The target is a polymerase nucleotidyl transferase domain-containing protein from Nitrobacteraceae.

Target sequence: MTDVADIPLQTLIGKLRELAPALRAAGVKRLHIFGSRARGDARPDSDLDVLVETTSREEAPRFDYFKVLHLIEDHVGVRVQISMRDLLKPRMAERIADDLIEVF

Starting binder sequence: PLEEAFEEVIEELSEEERKELKEFLIKAYEEFKKRKSLRFIVQLIQAKALAFGRKAFLDFAKEFEDWVLGDGGRSVEEVLEELRKYIRLLN

Predicted starting complex, target first:
Amino acid sequence: MTDVADIPLQTLIGKLRELAPALRAAGVKRLHIFGSRARGDARPDSDLDVLVETTSREEAPRFDYFKVLHLIEDHVGVRVQISMRDLLKPRMAERIADDLIEVF
Amino acid sequence: PLEEAFEEVIEELSEEERKELKEFLIKAYEEFKKRKSLRFIVQLIQAKALAFGRKAFLDFAKEFEDWVLGDGGRSVEEVLEELRKYIRLLN
């Protein structure tokens, strides 16, 4: 049984790093954690916020949103909100800049 | 208005791209039905539009966001019904 509130941040980072080869194969070039779990003020029901940089439409492998979503959620045991670096609005980028934790 | 915007997306896509989009929307419908998160479905549609890189699809994704999240927002059931319409249009 895995409770989201009980998972230490360093364990979440480690679990995500274990996925790096699979995530790269699904089109993820870089991955950061941000938000409440990165800040250390997460509630038990808080989602894990991840920021992904993806391959472009001309690059291989193509980004596979559902594969990435399920790979992460199945491995870490918490709901995940995927934010796309290319769609990040400037105000939001400023807001999360100090929260970002590079995973790969 | 959204249906017309989506029909413009269909017109820009090849037969293979329409098949890919239909398969994607079926998965998106089922996942949204489980999550019931409006933010999730909006972000998902935007990510797919970015990946396809077609003007009509990017325009549709913006109109979809405005419809889902604007003016007090849509209910989960309204969004599910709308997604079913798009899937049907992609025969």

All structures and binding outcomes here are computed predictions, not measurements.

## Positions 40 and 47

Problem: What happens when the binder takes two swaps, phenylalanine 40 to glutamate and alanine 47 to serine?

Solution: The pair is predicted to be tolerated, without gain, so the starting design remains the current lead. Phe40 rests against target Leu69, whereas Glu40 hydrogen-bonds to target Tyr65. Ser47 keeps alanine's contact with target Met84 but loses Tyr65. New polar contacts may offset the lost packing.

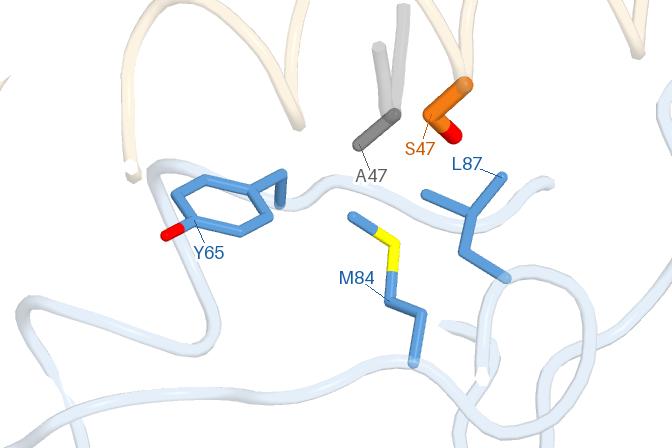
Alanine 47 to serine, with the old side chain gray, the new one orange, and target Tyr65, Met84 and Leu87 blue. Here and below, any dashes link polar atoms that lie close in one sampled model; only those that persist from model to model count as bonds in the text.

## Position 43

Problem: How does the binder fare with glutamine 43 to asparagine, in its third helix?

Solution: It comes out far ahead in the prediction and becomes the current lead. Gln43 only grazes target strand residues Gln81, Ile82 and Ser83. Asn43 packs against Ile82 and hydrogen-bonds to its backbone and to Gln81. Binder Ser37 and the backbone of binder Phe40 also gain hydrogen bonds to Gln81. Shortening the side chain by one carbon apparently positions the amide to meet the strand's polar groups.

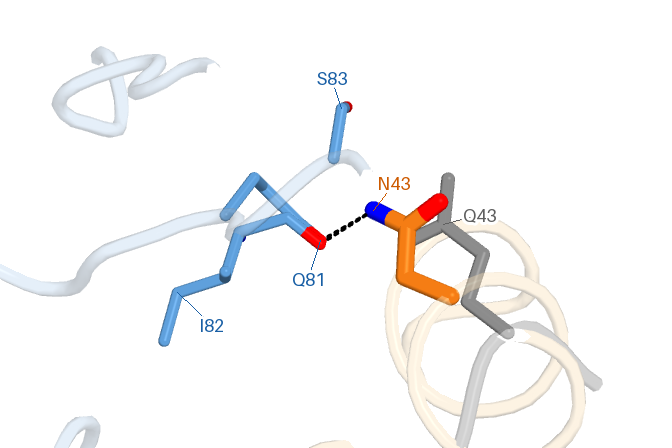
Glutamine 43 to asparagine, beside target Gln81, Ile82 and Ser83.

## Positions 7 and 44

Problem: What follows from changing binder glutamate 7 to lysine and leucine 44 to alanine?

Solution: This step is expected to help, and both swaps enter the current lead. Position 7, in the first helix, has no lasting target contact either way. Leu44 touches target Tyr65 and Phe66, while Ala44 reaches only Tyr65. However, binder Phe24 now meets Tyr65, and binder Ala28 and Phe40 meet Phe66. The smaller residue may let its neighbors close around these rings, though neither swap is tested alone.

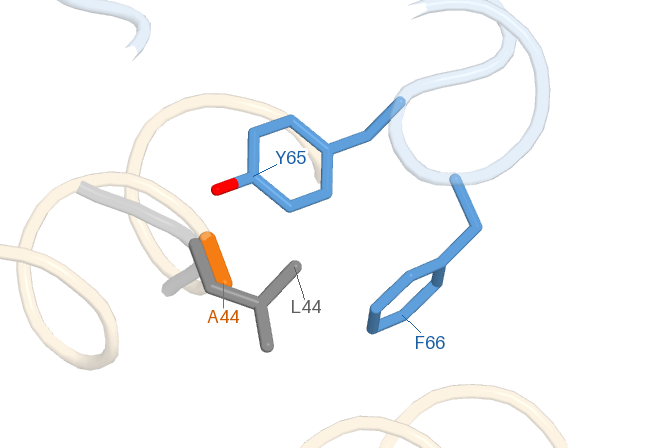
Leucine 44 to alanine, with target Tyr65 and Phe66.

## Position 43 again

Problem: What does asparagine 43 to tryptophan do to the binder?

Solution: The swap is predicted to be severely damaging, so Asn43 stays. Trp43 lies against target Gln81, Ile82, Ser83 and Met92 but makes none of asparagine's hydrogen bonds, and binder Phe40 loses target Phe66. A broad ring seems a poor substitute for a small, well-placed amide.

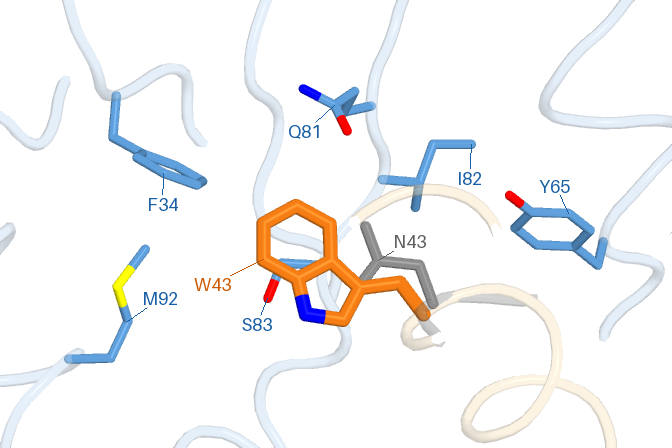
Asparagine 43 to tryptophan, among target residues including Gln81, Ile82, Ser83 and Met92.

## Position 19

Problem: Does lysine 19 to glutamate, in the binder's second helix, make a difference?

Solution: The prediction is essentially unchanged, and the current lead keeps Lys19. Neither side chain holds a stable contact with the target, which probably explains why reversing the charge matters so little.

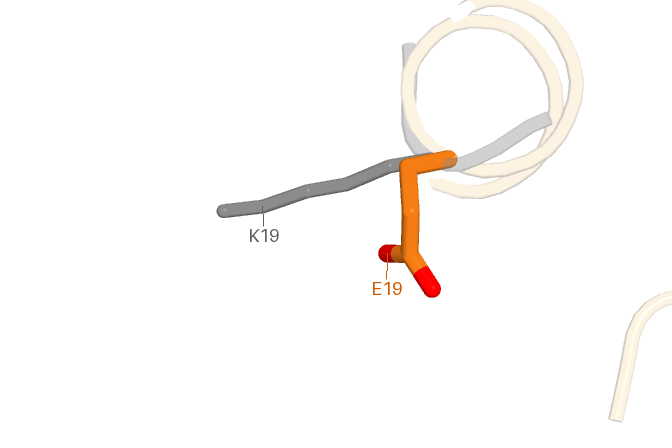
Lysine 19 to glutamate, with no target residue near enough to draw.

## Positions 39 and 46

Problem: How does the binder respond to arginine 39 to leucine together with glutamine 46 to threonine?

Solution: It falls far behind in the prediction, and neither swap is kept. Arg39 packs against target Gln81, which Leu39 hardly reaches, while Thr46 preserves glutamine's contact with target Leu87. Binder Ser37 and Asn43 lose their hydrogen bonds to Gln81, and Asn43 stops packing against target Ile82. Loosening along this strand plausibly outweighs new polar contacts elsewhere, but the blame cannot be assigned to either swap.

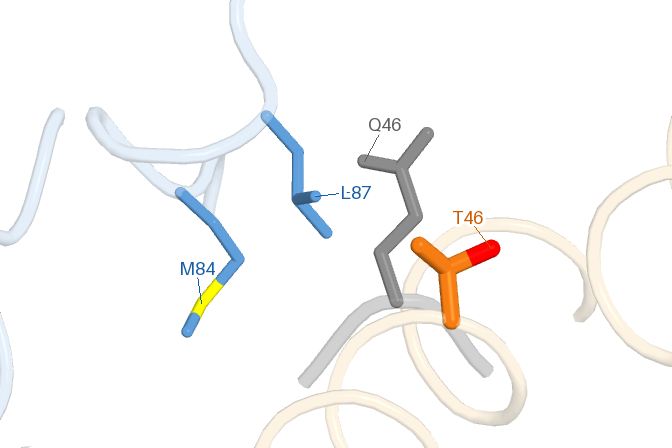
Glutamine 46 to threonine, near target Met84 and Leu87.

## Position 47

Problem: What is the effect of changing binder alanine 47 to phenylalanine?

Solution: This is expected to hurt badly, and the current lead stands. Both residues touch target Phe63, Tyr65 and Met84, but with Phe47 present, binder Phe24 and Phe40 lose contact with Tyr65. Although this hydrophobic patch suits a ring chemically, there may be too little room to add one without displacing its neighbors.

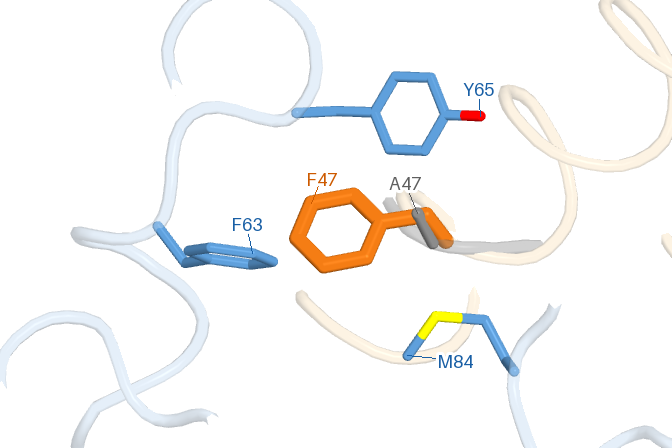
Alanine 47 to phenylalanine, facing target Phe63, Tyr65 and Met84.

## Position 27

Problem: Where does lysine 27 to histidine, in the second helix, leave the binder?

Solution: It comes out about level in the prediction, so Lys27 is retained. Either side chain leans on target Phe66. Histidine's ring can apparently supply the surface that lysine's carbon chain provides, suggesting that a full positive charge is unnecessary here.

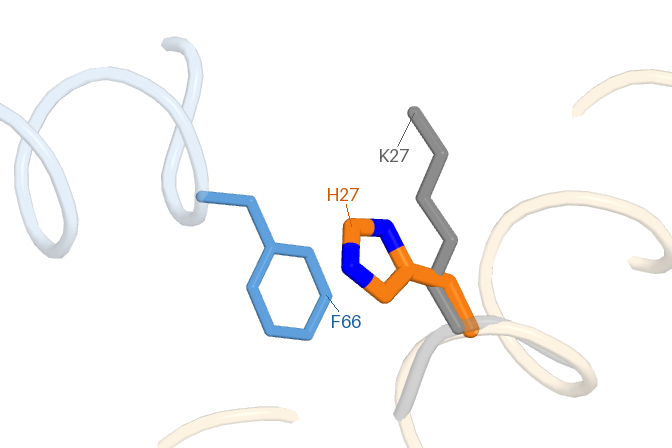
Lysine 27 to histidine, next to target Phe66.

## Position 52

Problem: What comes of phenylalanine 52 to alanine, in the binder's third helix?

Solution: The swap is predicted to be tolerated but is not carried forward. Phe52 packs against target Arg62, and its backbone hydrogen-bonds to target Arg57. Ala52 merely brushes Arg57, and some packing elsewhere also disappears. New salt bridges, from binder Arg39 to target Asp49 and from binder Glu65 to target Lys89, may compensate.

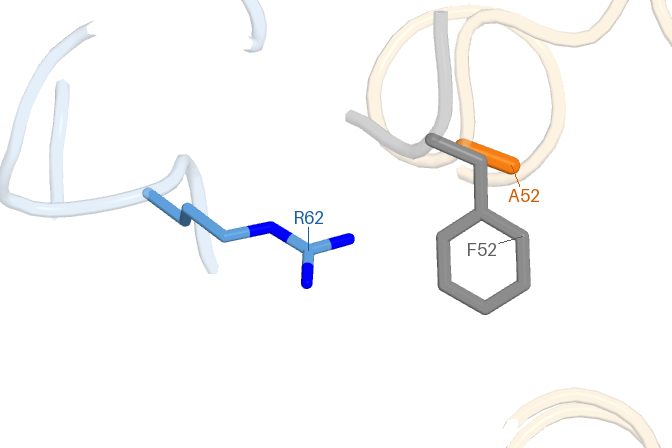
Phenylalanine 52 to alanine, beside target Arg62.

## Position 47 again

Problem: How does changing binder alanine 47 to glycine turn out?

Solution: It is predicted to be advantageous, and Gly47 joins the current lead. Alanine sits against target Phe63, Tyr65 and Met84, whereas glycine only skims them. No new contact accounts for the gain. Removing the methyl group might relieve crowding enough to outweigh glycine's usual cost to helix stability, which would fit the setback with phenylalanine.

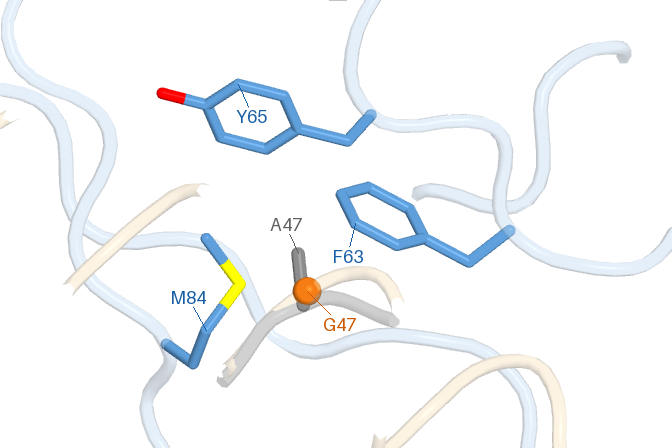
Alanine 47 to glycine, with target Phe63, Tyr65 and Met84.

## Positions 37 and 51

Problem: What if the binder combines serine 37 to arginine with alanine 51 to methionine?

Solution: The combination comes out behind in the prediction and is dropped. Ser37, in a loop, hydrogen-bonds to target Gln81; Arg37 gives that up and puts a positive charge near target Arg79. Met51 touches target Arg62 just as alanine does, while binder Phe40 loses target Tyr65. The missing bond and charge repulsion are plausible causes, but this step does not separate the swaps.

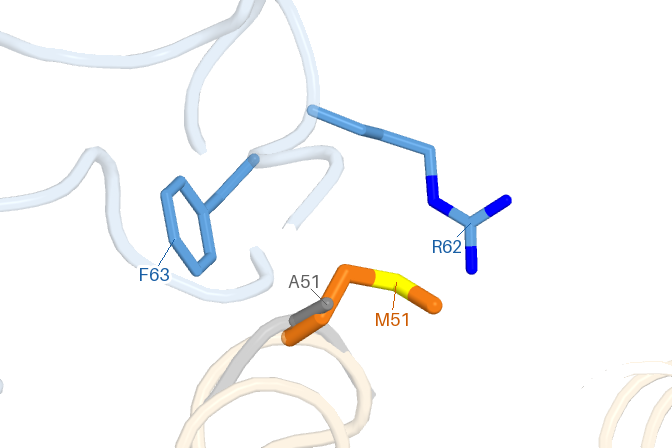
Alanine 51 to methionine, near target Arg62 and Phe63.

## Position 51

Problem: How does a binder with alanine 51 to aspartate compare with the current lead?

Solution: The two are predicted to perform about equally, and Ala51 stays. Asp51 replaces simple packing against target Arg62 with a salt bridge, and binder Glu17 pairs with target Arg57. Such bridges may bring little net benefit, because charged groups give up favorable interactions with water to form them.

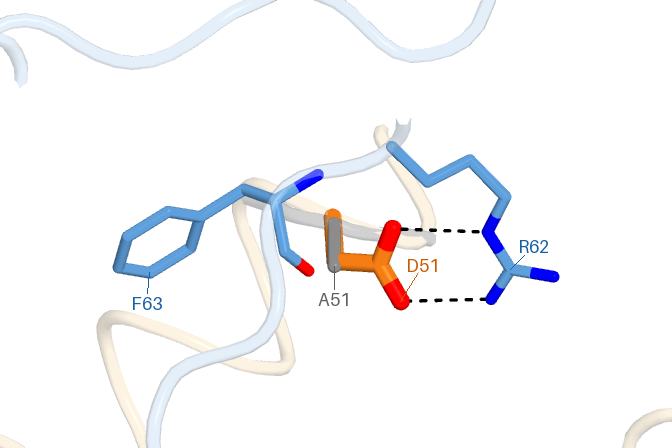
Alanine 51 to aspartate, alongside target Arg62 and Phe63.

## Positions 46 and 47

Problem: What results from glutamine 46 to tyrosine plus glycine 47 to lysine in the binder?

Solution: Together they are predicted to be highly damaging, and both are discarded. In the current lead, Gln46 touches target Leu87 and Gly47 lies just off target Phe63, Tyr65 and Met84. The variant cannot be placed reliably on the target, so its contacts are unknown. A long, charged lysine probably fits that tight hydrophobic patch poorly, although Tyr46 may contribute.

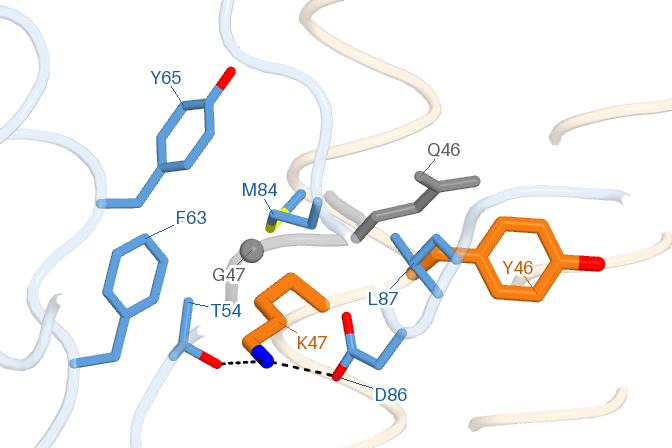
Glutamine 46 to tyrosine and glycine 47 to lysine, with target residues including Phe63, Tyr65, Met84 and Leu87.

## Position 24

Problem: Does changing binder phenylalanine 24 to tyrosine shift the outcome?

Solution: It is expected neither to help nor to hurt, and Phe24 remains. Both rings rest on target Phe66, so the added hydroxyl appears to leave the aromatic contact intact. Elsewhere, binder Asn43 picks up target Tyr65 while binder Leu50 loses target Asp86.

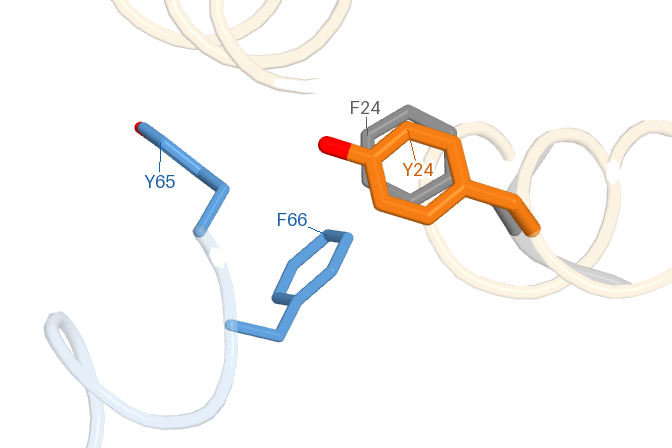
Phenylalanine 24 to tyrosine, beside target Tyr65 and Phe66.

## Position 58

Problem: What about leucine 58 to tyrosine, in the binder's fourth helix?

Solution: The prediction hardly moves, leaving Leu58 in the current lead. Leucine and tyrosine both meet target Leu87, and the other contacts are unchanged. Either seems to offer enough nonpolar surface, with nothing gained from the larger ring.

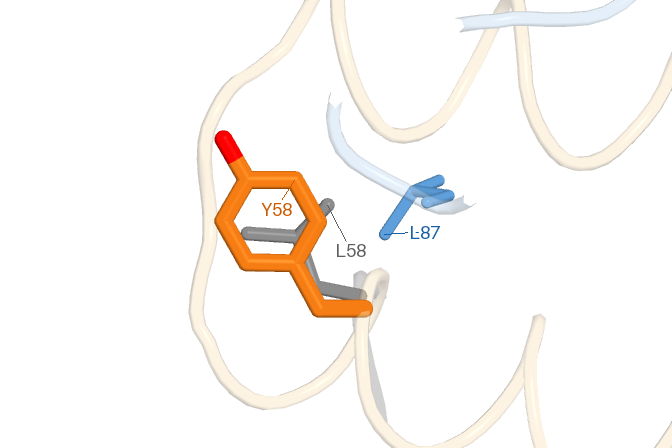
Leucine 58 to tyrosine, next to target Leu87.

## Position 44

Problem: How does the binder take alanine 44 to phenylalanine?

Solution: The swap is expected to hurt, so Ala44 is kept. Phe44 adds target Phe66 to alanine's contact with target Tyr65, but binder Phe24 and Ala28 lose Phe66, and binder Phe40 loses Tyr65. Despite some gains elsewhere, bulk here seems to crowd out neighboring contacts, as the original leucine may also do.

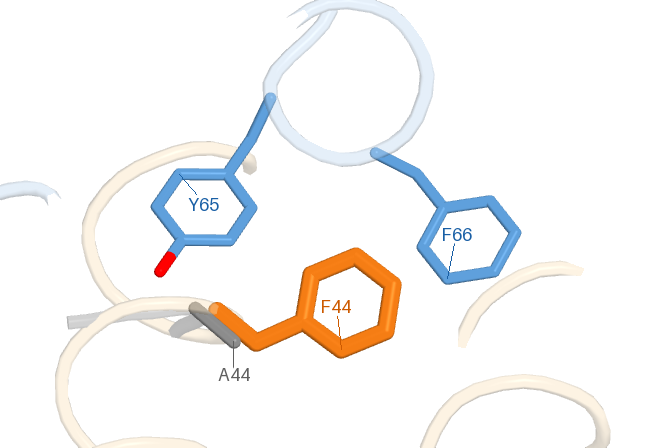
Alanine 44 to phenylalanine, facing target Tyr65 and Phe66.

## Position 39

Problem: What does changing binder arginine 39 to lysine bring?

Solution: Lysine is predicted to be tolerated, with no clear advantage, and Arg39 stays. Lys39 maintains the packing against target Gln81 and adds a salt bridge to target Asp49, while binder Phe40 loses target Leu69. The gain and loss may roughly cancel.

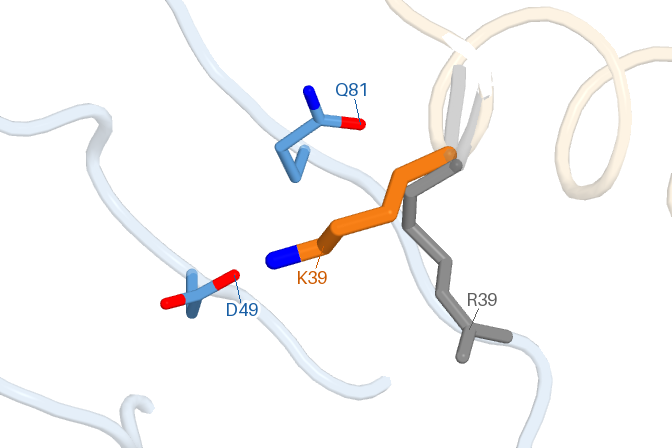
Arginine 39 to lysine, with target Asp49 and Gln81.

## What the predictions favor

The best design overall carries glutamate 7 to lysine, glutamine 43 to asparagine, leucine 44 to alanine and alanine 47 to glycine. It comes out far ahead of the start in the prediction, with a confidently modelled interface.

Final binder sequence: PLEEAFKEVIEELSEEERKELKEFLIKAYEEFKKRKSLRFIVNAIQGKALAFGRKAFLDFAKEFEDWVLGDGGRSVEEVLEELRKYIRLLN

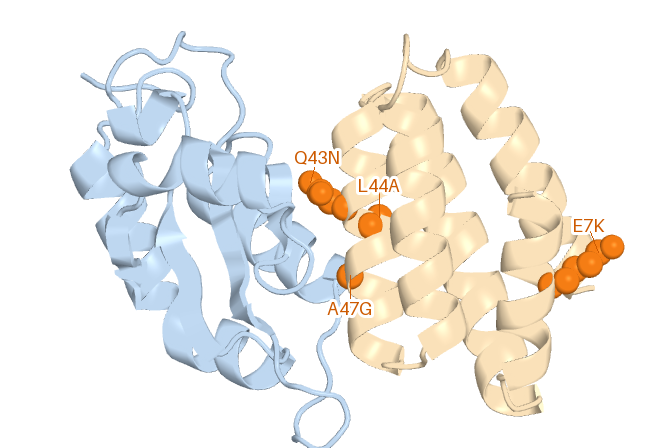
The whole final complex, with the target pale blue, the binder pale orange and side chains that differ from the start as orange spheres.

Along the target strand at Gln81 and Ile82, the predictions favor short hydrogen-bonding side chains on the binder: above all Asn43, accompanied by Ser37. Beside them, position 39 accepts a long, positive arginine or lysine.

Facing target Phe63, Tyr65, Phe66 and Met84, they favor small binder residues, alanine at 44 and glycine at 47. These appear to leave room for binder Phe24, Lys27, Ala28 and Phe40 to gather around Phe66, while binder Leu50 and Leu58 cover target Leu87. Binder Glu20 and Arg35 form salt bridges with target Arg62 and Glu73, respectively, but extra bridges bring no clear predicted benefit.

Binder positions 19, 24, 27, 51, 52 and 58 tolerate the single swaps tried. The predictions argue against large aromatic residues at 43, 44 and 47 and, less directly because the evidence comes from paired swaps, against lysine at 47, added positive charge near target Arg79, and changes that break the hydrogen bonds to target Gln81.